Client: What is the target?

Consultant: It is the large ribosomal subunit protein uL22c from Nitzschia, or possibly one domain of it. The site is a mostly helical surface with a hydrophobic patch bordered by polar and charged side chains.

Client: The binder is a nanobody, numbered sequentially along its chain.

Target sequence: MMTQQYYKAIIKYVKMSPLKIRRVINQIRGCSYENALMIIRFLPYRATKPIWKLINSAVANAVYQKKLDKKKLFITQIFVNEGPKLKKLRFRAKGKTNKVLKPTSHITIALKEQI

Starting nanobody: QVQLVESGGGLVQAGGSLRLSCVVSGSISSNYIMGWYRQAPGKQRELVAAISNRGDTYYVDSVKGRFTISKDNAKKTVYLQMNSLKPEDTADYFCNLREFGYRSTQVWGQGTQVTVSS

The two are predicted to dock like this:
């Protein structure tokens, strides 16, 4: 495949572990845009929200910038990488604090038109 | 092992109605999506409508307002009521079951033909 129009997008610093993200993106990898929206709408996981945002933003940009046909789009790649962990202080009795590490994730999506 | 059996297809004139049924045999998990897909000759199979175990529904734009998906838990059956049928609705219609949880699985029915004549 020498020349193909496709669109890539990334959302960074999602405040959620890669494991929680993977349980959702594994269900939609390779799906059409409409199938992916349907699946995400019904999955009971918190990770659906940032992934829904990513998909809709990526599709809107693909249509606007690349003039791709929304009805023909499918998800050729979707994956998550670990982002930096954020340190957060948790206050305890007697003036003491604990440090808690909060995971972050970077989610990458690639869309193509199906022929 | 889960099996899906569709029925209710046939020949109908434009503007007419049909009701498709999909009967589920076997045990299914508490988290699932059932859906209707269609495939016209020479085309890829496409989503038409879906319903979750909780009863939430999803429709593609081309069928909104004309098709209604529903289920009867006691009969383990999912229905697709198709009204105001158009020739472009002509296709093989397939029932699909997706189960979620520890592992995701997917099962297809054999299909039922719908032909809409002008």
């Amino acid at each position: 495949m020498m020349t193909q129009q496709y669109y890539k997008a990334i959302i960074k610093y999602v405040k959620m572990s890669p494991l929680k993200i993977r349980r959702v993106i594994n269900q939609i990898r390779g799906c059409s845009y409409e199938n992916a929206l349907m699946i995400i709408r019904f999955l009971p996981y918190r990770a659906t929200k940032p992934i829904w945002k990513l998909i809709n933003s990526a599709v809107a940009n693909a249509v606007y910038q690349k003039k791709l046909d929304k009805k023909k789009l499918f998800i050729t790649q979707i994956f998550v990488n670990e982002g930096p962990k954020l340190k957060k202080l948790r206050f305890r009795a007697k003036g003491k604090t604990n440090k808690v590490l909060k995971p972050t994730s970077h989610i990458t999506i690639a869309l193509k038109e199906q022929i | 092992q889960v099996q899906l059996v569709e029925s209710g297809g046939g020949l109908v004139q434009a503007g007419g109605s049909l009701r498709l049924s999909c009967v589920v045999s076997g045990s299914i998990s508490s988290n699932y999506i059932m859906g209707w897909y269609r495939q016209a000759p020479g085309k890829q199979r496409e989503l038409v409508a879906a319903i979750s175990n909780r009863g939430d529904t999803y429709y593609v734009d081309s069928v909104k307002g004309r098709f209604t998906i529903s289920k009867d838990n006691a009969k383990k059956t999912v229905y697709l009521q198709m009204n105001s049928l158009k020739p472009e609705d002509t296709a093989d219609y397939f029932c699909n079951l997706r189960e979620f949880g520890y592992r995701s699985t997917q099962v297809w029915g054999q299909g039922t033909q719908v032909t809409v004549s002008s």

How do they meet?

Consultant: The target's Met38 and Phe42 lie against the nanobody's Ile33 in CDR1 and Tyr58 in CDR2. In CDR3, Arg98 and Phe100 touch target Ile39, while framework Tyr37 hydrogen-bonds to target Asn35. All structures here are computed, and every verdict on binding comes from a prediction of the interface, not a measurement.

Client: Each step makes replacements in the best design so far and is compared with it. What does I33T/Y58V/F100E/G101F do, across all three CDRs?

Consultant: It is computed to be strongly unfavorable, with no reliable pose. Ile33 and Tyr58 covered target Met38 and Phe42, and Phe100 lay against target Ile39 and Leu43. Smaller or charged side chains plausibly cover that greasy surface poorly. The starting design stays.

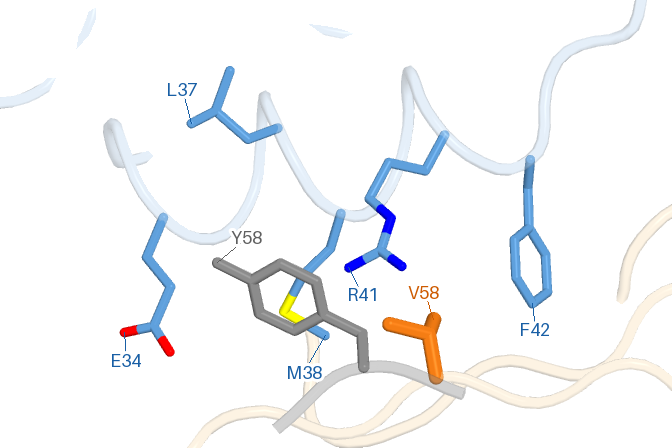
Y58V near target Met38 and Phe42, with the old side chain gray, the new one orange and target residues blue. Dashes in these pictures mark polar contacts in a single prediction; the text counts only contacts that most of the models share.

Client: What about N31R/F100L, in CDR1 and CDR3?

Consultant: This is expected to help, and it becomes the best design so far. Asn31 had no steady partner, whereas the longer Arg31 hydrogen-bonds to target Tyr45. Leu100 makes less contact than phenylalanine did, but neighboring Gly101 gains a backbone hydrogen bond to target Gln27. The smaller residue may let the loop settle, though either replacement could be responsible.

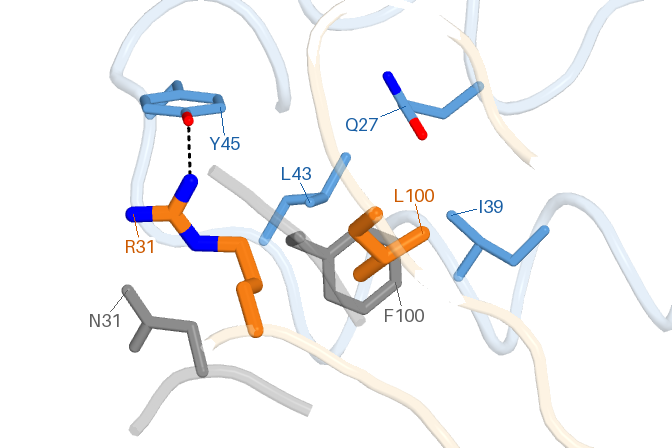
F100L and N31R with target Gln27, Ile39, Leu43 and Tyr45.

Client: And R31Y/I33L/Y58R/G101D?

Consultant: The prediction is essentially unchanged, so none is kept. The pose shifts: Leu33 retains only target Phe42, and Asp101 loses the bond to target Gln27. Arg58 still lies along target Met38 and Phe42, but brings positive charge near target Arg41. New framework contacts, including a backbone bond from Leu47 to target Asn35, may offset this.

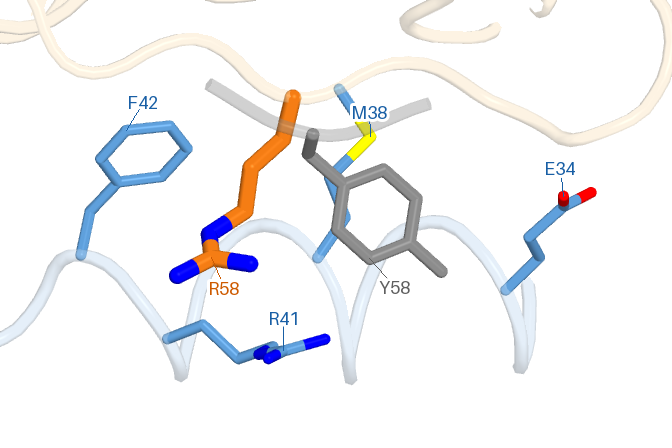
Y58R with target Glu34, Met38, Arg41 and Phe42.

Client: How does R98M/S104H fare, both in CDR3?

Consultant: It is computed to be unfavorable and is dropped. Met98 touches target Ile39 as arginine did, and His104 adds a hydrogen bond to the backbone of target Gln27. However, Gly101 loses its own bond to that residue, so the exchange may be a poor one.

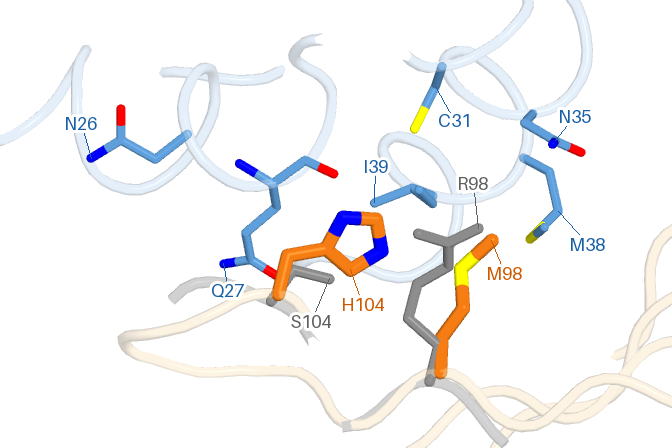
R98M and S104H near target Gln27 and Ile39.

Client: What happens with I33T/R98H?

Consultant: Expect it to hurt badly, since no dependable pose emerges. Both original side chains touched target Ile39, and Ile33 also reached target Met38 and Phe42. Threonine is more polar than isoleucine and histidine shorter than arginine, so the patch probably loses cover.

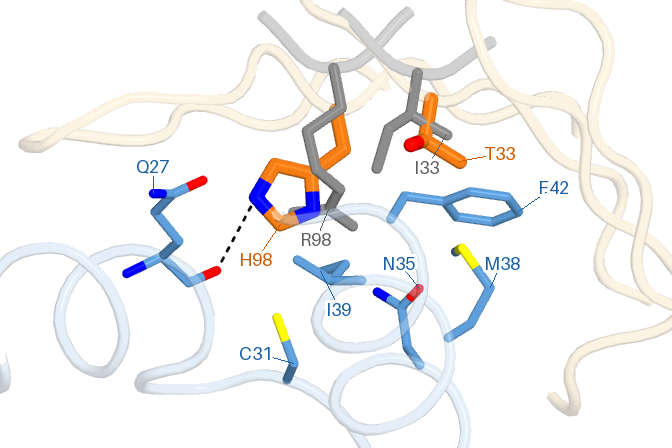
R98H and I33T near target Met38, Ile39 and Phe42.

Client: Next is R31M/S52M/T57W/R98S.

Consultant: That set is computed to be highly unfavorable, and the docking is uncertain. Methionine cannot reproduce Arg31's bond to target Tyr45, and serine lacks Arg98's reach toward target Ile39. The bulkier residues at CDR2 positions 52 and 57 might also crowd target Phe42.

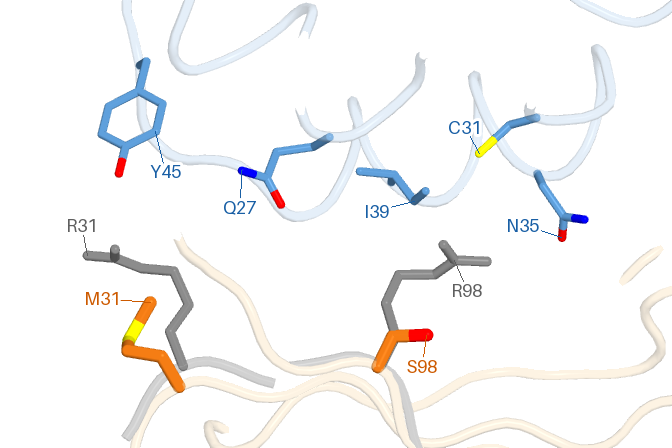
R98S and R31M laid onto the earlier design's pose, near target Ile39 and Tyr45.

Client: What of I33E/Y58M/L100V/S104P?

Consultant: These are expected to hurt severely, leaving no trustworthy pose. Glu33 would put a charge where isoleucine met the target's hydrophobic patch, and Met58 cannot make Tyr58's hydrogen bond to target Glu34. The share of the CDR3 replacements is unknown.

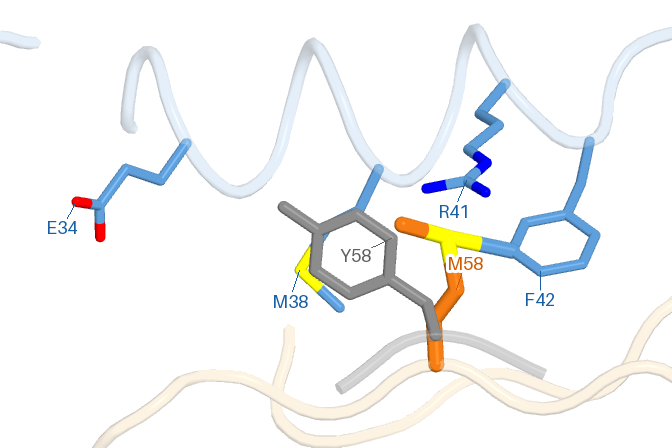
Y58M with target Glu34, Met38, Arg41 and Phe42.

Client: And the pair I33T/Y58H?

Consultant: It is computed to be unfavorable, so it is set aside. Thr33 keeps target Phe42 but loses target Met38 and Ile39. His58 still lies against the patch and hydrogen-bonds to target Arg41 instead of Glu34. A pose survives, so Thr33 does not always abolish docking, but thinner hydrophobic cover is a likely cost.

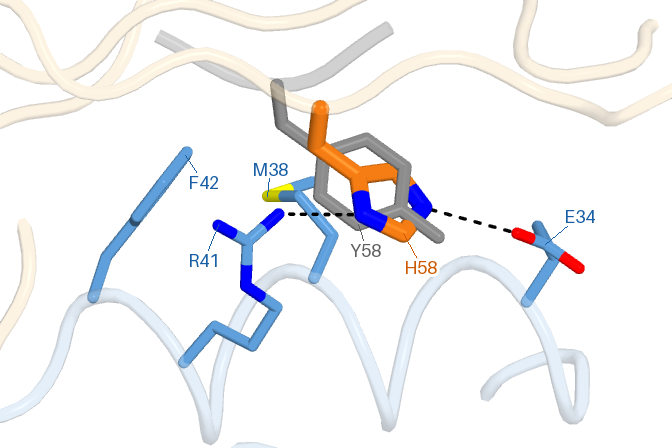
Y58H with target Glu34, Met38, Arg41 and Phe42.

Client: What does G101Y/S104K do in CDR3?

Consultant: It is computed to be about neutral and is not carried forward. Tyr101 preserves the backbone bond to target Gln27 and adds contact with target Tyr45, while Lys104 bonds to the backbone of target Asn26. Both positions accept larger residues, but the contacts don't explain why nothing is gained.

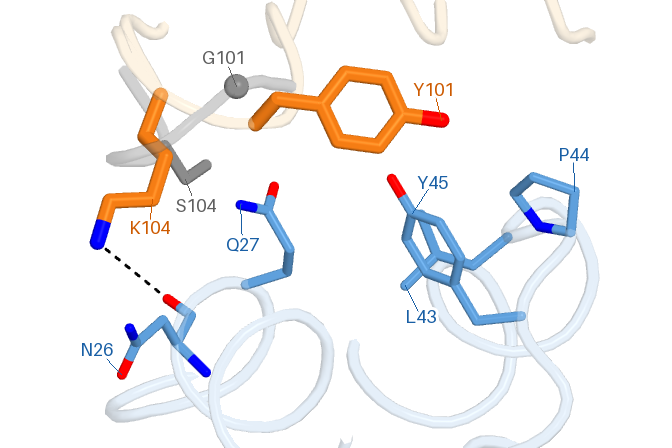
G101Y and S104K near target Asn26, Gln27 and Tyr45.

Client: How about A50H/S52K/D56M/G101Q?

Consultant: The combination is expected to hurt greatly, and no pose is convincing. Ala50, Ser52 and Asp56 all sat against target Phe42. Enlarging these together may leave its ring no room, and Lys52 would add positive charge in the neighborhood of target Arg41.

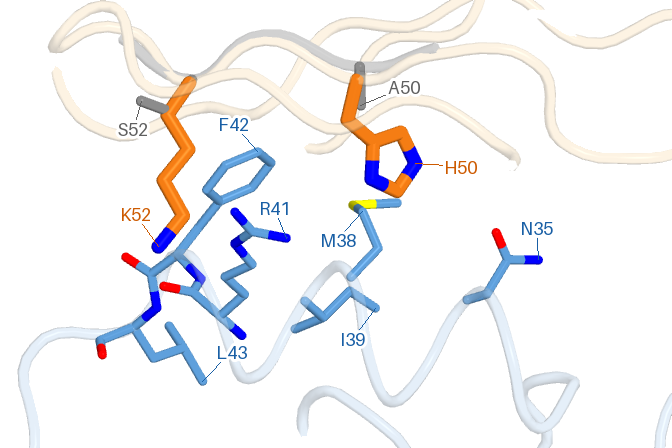
A50H and S52K laid onto the earlier design's pose, near target Met38, Arg41 and Phe42.

Client: Then A50V/Y58Q/R98W/Y102H?

Consultant: This is computed to be very unfavorable. Val50 and Gln58 keep target Phe42 but both lose target Met38, and Gln58 also gives up target Glu34 and Arg41. His102 finds no steady partner. Trp98 gains a hydrogen bond to target Gln27, apparently too little to make up for the loosened CDR2.

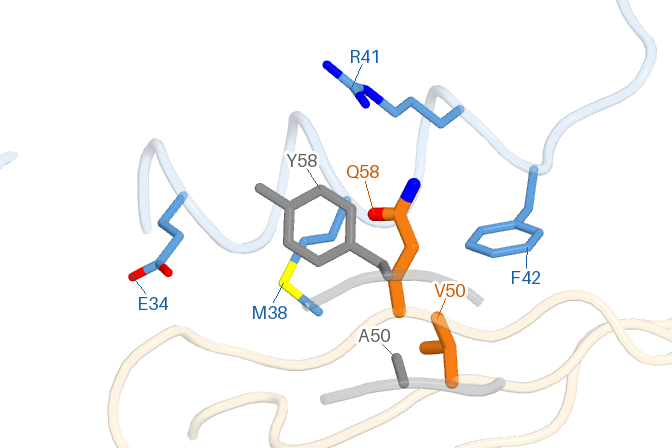
Y58Q and A50V with target Glu34, Met38, Arg41 and Phe42.

Client: What about G101L/S104P?

Consultant: The pair is computed to be favorable and joins N31R/F100L in the best design so far. Leu101 keeps the backbone bond to target Gln27, and Pro104 touches target Asn26 as well as Gln27. Leu100 now rests against Gln27 too. Removing glycine and adding proline both restrict a backbone, so they may hold CDR3 in a suitable shape.

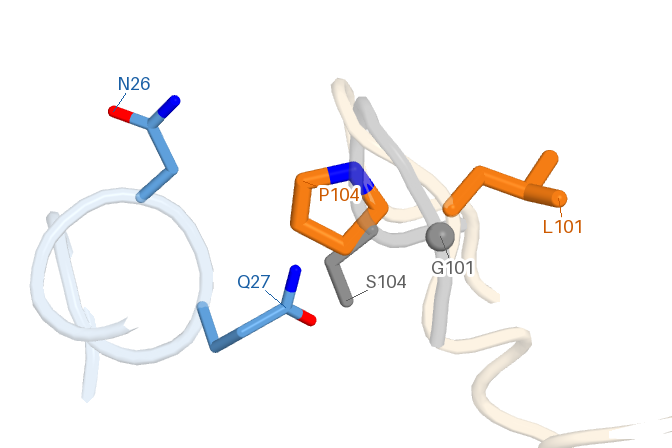
S104P and G101L with target Asn26 and Gln27.

Client: And I33R/Y58K?

Consultant: A large unfavorable effect is computed, without a credible pose. Both residues that spanned target Met38 and Phe42 become positively charged, near target Arg41. An arginine at 58 was accommodated earlier alongside Leu33, so charging position 33, or both at once, may be the greater problem.

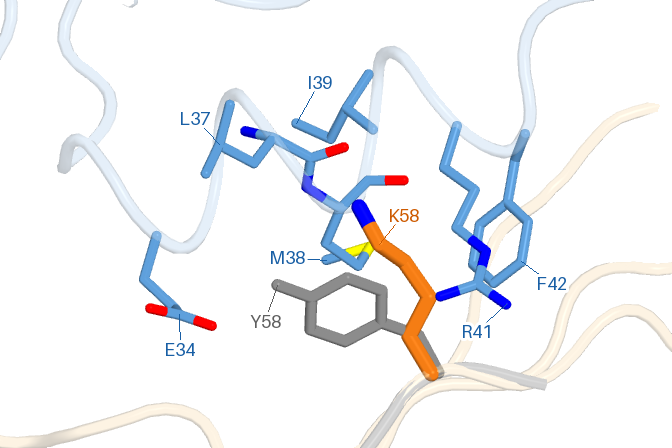
Y58K laid onto the earlier design's pose, near target Met38, Arg41 and Phe42.

Client: How does Y58N/R98Y/L100T/Y102T come out?

Consultant: It is expected to hurt heavily, and the nanobody cannot be placed with confidence. Asparagine is probably too short to span target Glu34 to Phe42 as Tyr58 did. The residues touching target Ile39 and Gln27 also change, so no single cause stands out.

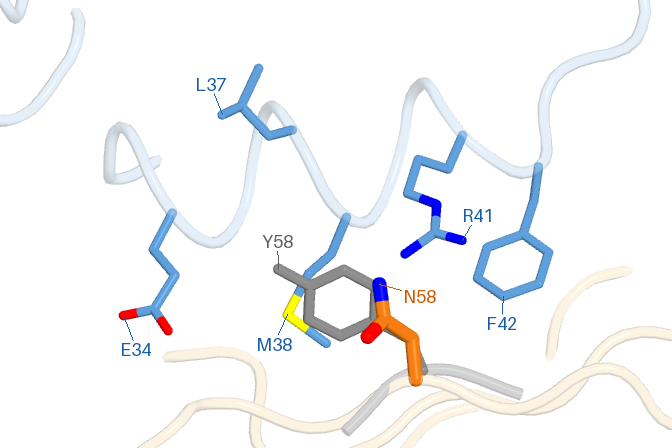
Y58N with target Glu34, Met38, Arg41 and Phe42.

Client: What does Y58Q/L100S give?

Consultant: The computed result is sharply unfavorable. Gln58 still touches the patch but loses the bond to target Glu34, and Ser100 lets go of target Gln27. The pose shifts, pulling Ile33 off target Met38 and Ile39 and breaking Tyr37's bond to target Asn35. New framework contacts seemingly cannot compensate.

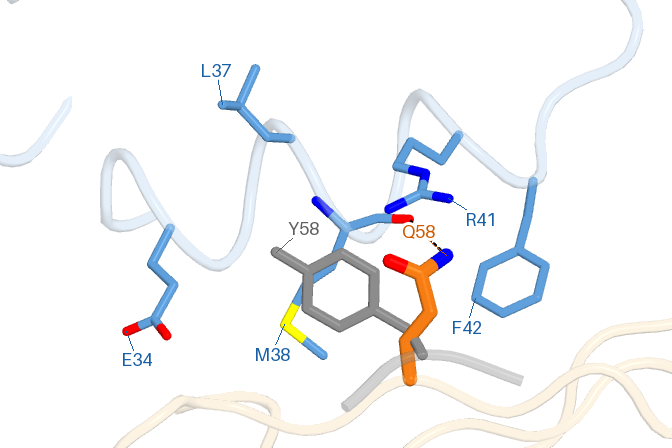
Y58Q with target Glu34, Met38, Arg41 and Phe42.

Client: And N53Y/D56P/E99R/Y102W, in CDR2 and CDR3?

Consultant: These are expected to help, and all are carried forward. Tyr102 only grazed target Asn26 and Gln27, whereas Trp102 lies against target Leu19, Arg22 and Arg23 and bonds to Asn26 through its backbone. A broad indole ring suits leucine and the long stems of arginines. Pro56 keeps target Phe42, Arg99 just brushes target Gln27, and Tyr53 has no steady partner. Tryptophan is the likeliest contributor, but it is not isolated.

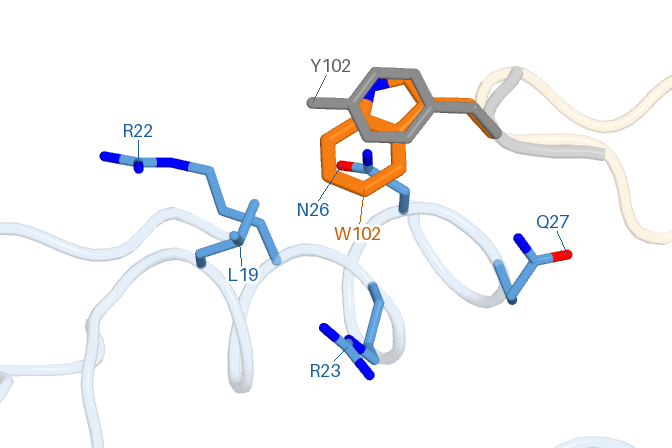
Y102W with target Leu19, Arg22, Arg23 and Asn26.

Client: What about R31L/Y58F/L101F/P104L?

Consultant: That is computed to be strongly unfavorable. Phe58 keeps the hydrophobic contacts but lacks the hydroxyl for target Glu34. Phe101 gains target Leu43 and Tyr45, yet Leu104 hardly reaches target Gln27, and Trp102 comes off target Leu19, Arg22 and Arg23. This suggests that its neighbors help position the tryptophan.

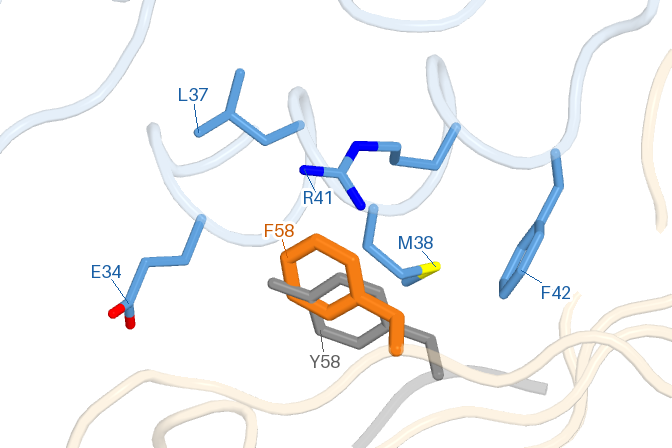
Y58F with target Glu34, Met38, Arg41 and Phe42.

Client: And S52N/P56E/L101G/T105S?

Consultant: It is expected to hurt and is not adopted. Asn52 and Glu56 still touch target Phe42, Gly101 keeps the backbone bond to target Gln27, and position 105 stays clear of the interface. But Trp102 loses target Arg22 and Pro104 loses target Asn26, perhaps because glycine loosens the loop.

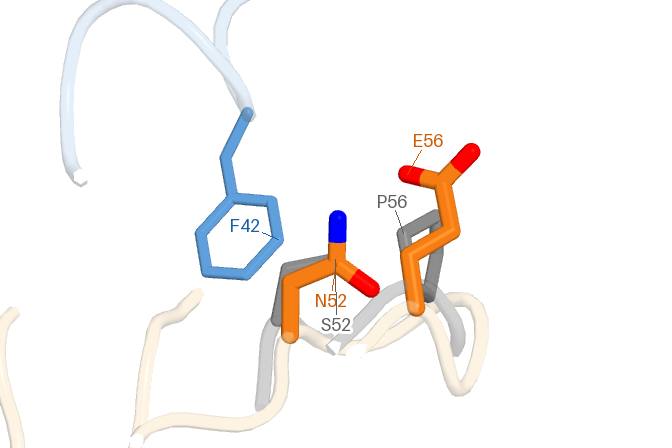
S52N and P56E beside target Phe42.

Client: Which design is best overall?

Consultant: The one carrying N31R/N53Y/D56P/E99R/F100L/G101L/Y102W/S104P. It is computed to be far more favorable than the start, with a confidently predicted interface.

Final nanobody: QVQLVESGGGLVQAGGSLRLSCVVSGSISSRYIMGWYRQAPGKQRELVAAISYRGPTYYVDSVKGRFTISKDNAKKTVYLQMNSLKPEDTADYFCNLRRLLWRPTQVWGQGTQVTVSS

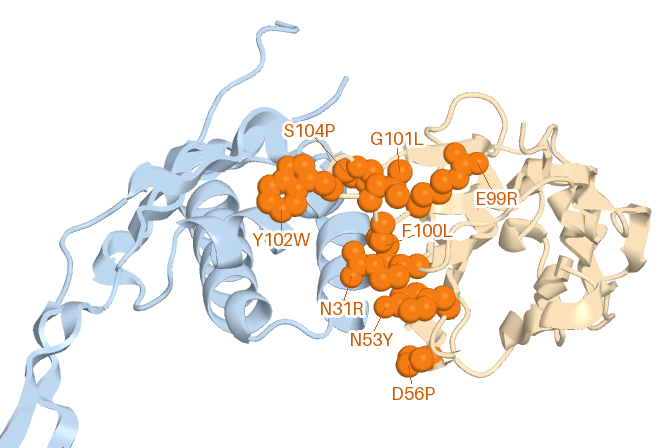
The whole final complex, with the target pale blue, the binder pale orange and side chains that differ from the start as orange spheres.

Client: So what does this target want from a binder?

Consultant: The predictions favor close cover of the target's Met38, Ile39 and Phe42. On the nanobody, that means a hydrophobic residue at 33, compact ones at 50 and 52, and tyrosine at 58, whose ring covers the patch while its hydroxyl can reach target Glu34. Arg98 stays against target Ile39, and framework Tyr37 bonds to target Asn35.

They also favor a CDR3 that appears restrained, with Leu101 and Pro104 beside target Gln27 and a large aromatic, Trp102, reaching target Leu19, Arg22 and Arg23. Every step combines replacements, so these preferences are inferences. The predictions argue against polar or charged residues at 33, bulk crowding target Phe42, giving up Tyr58 or Arg98, and loop changes that pull Trp102 off its helix.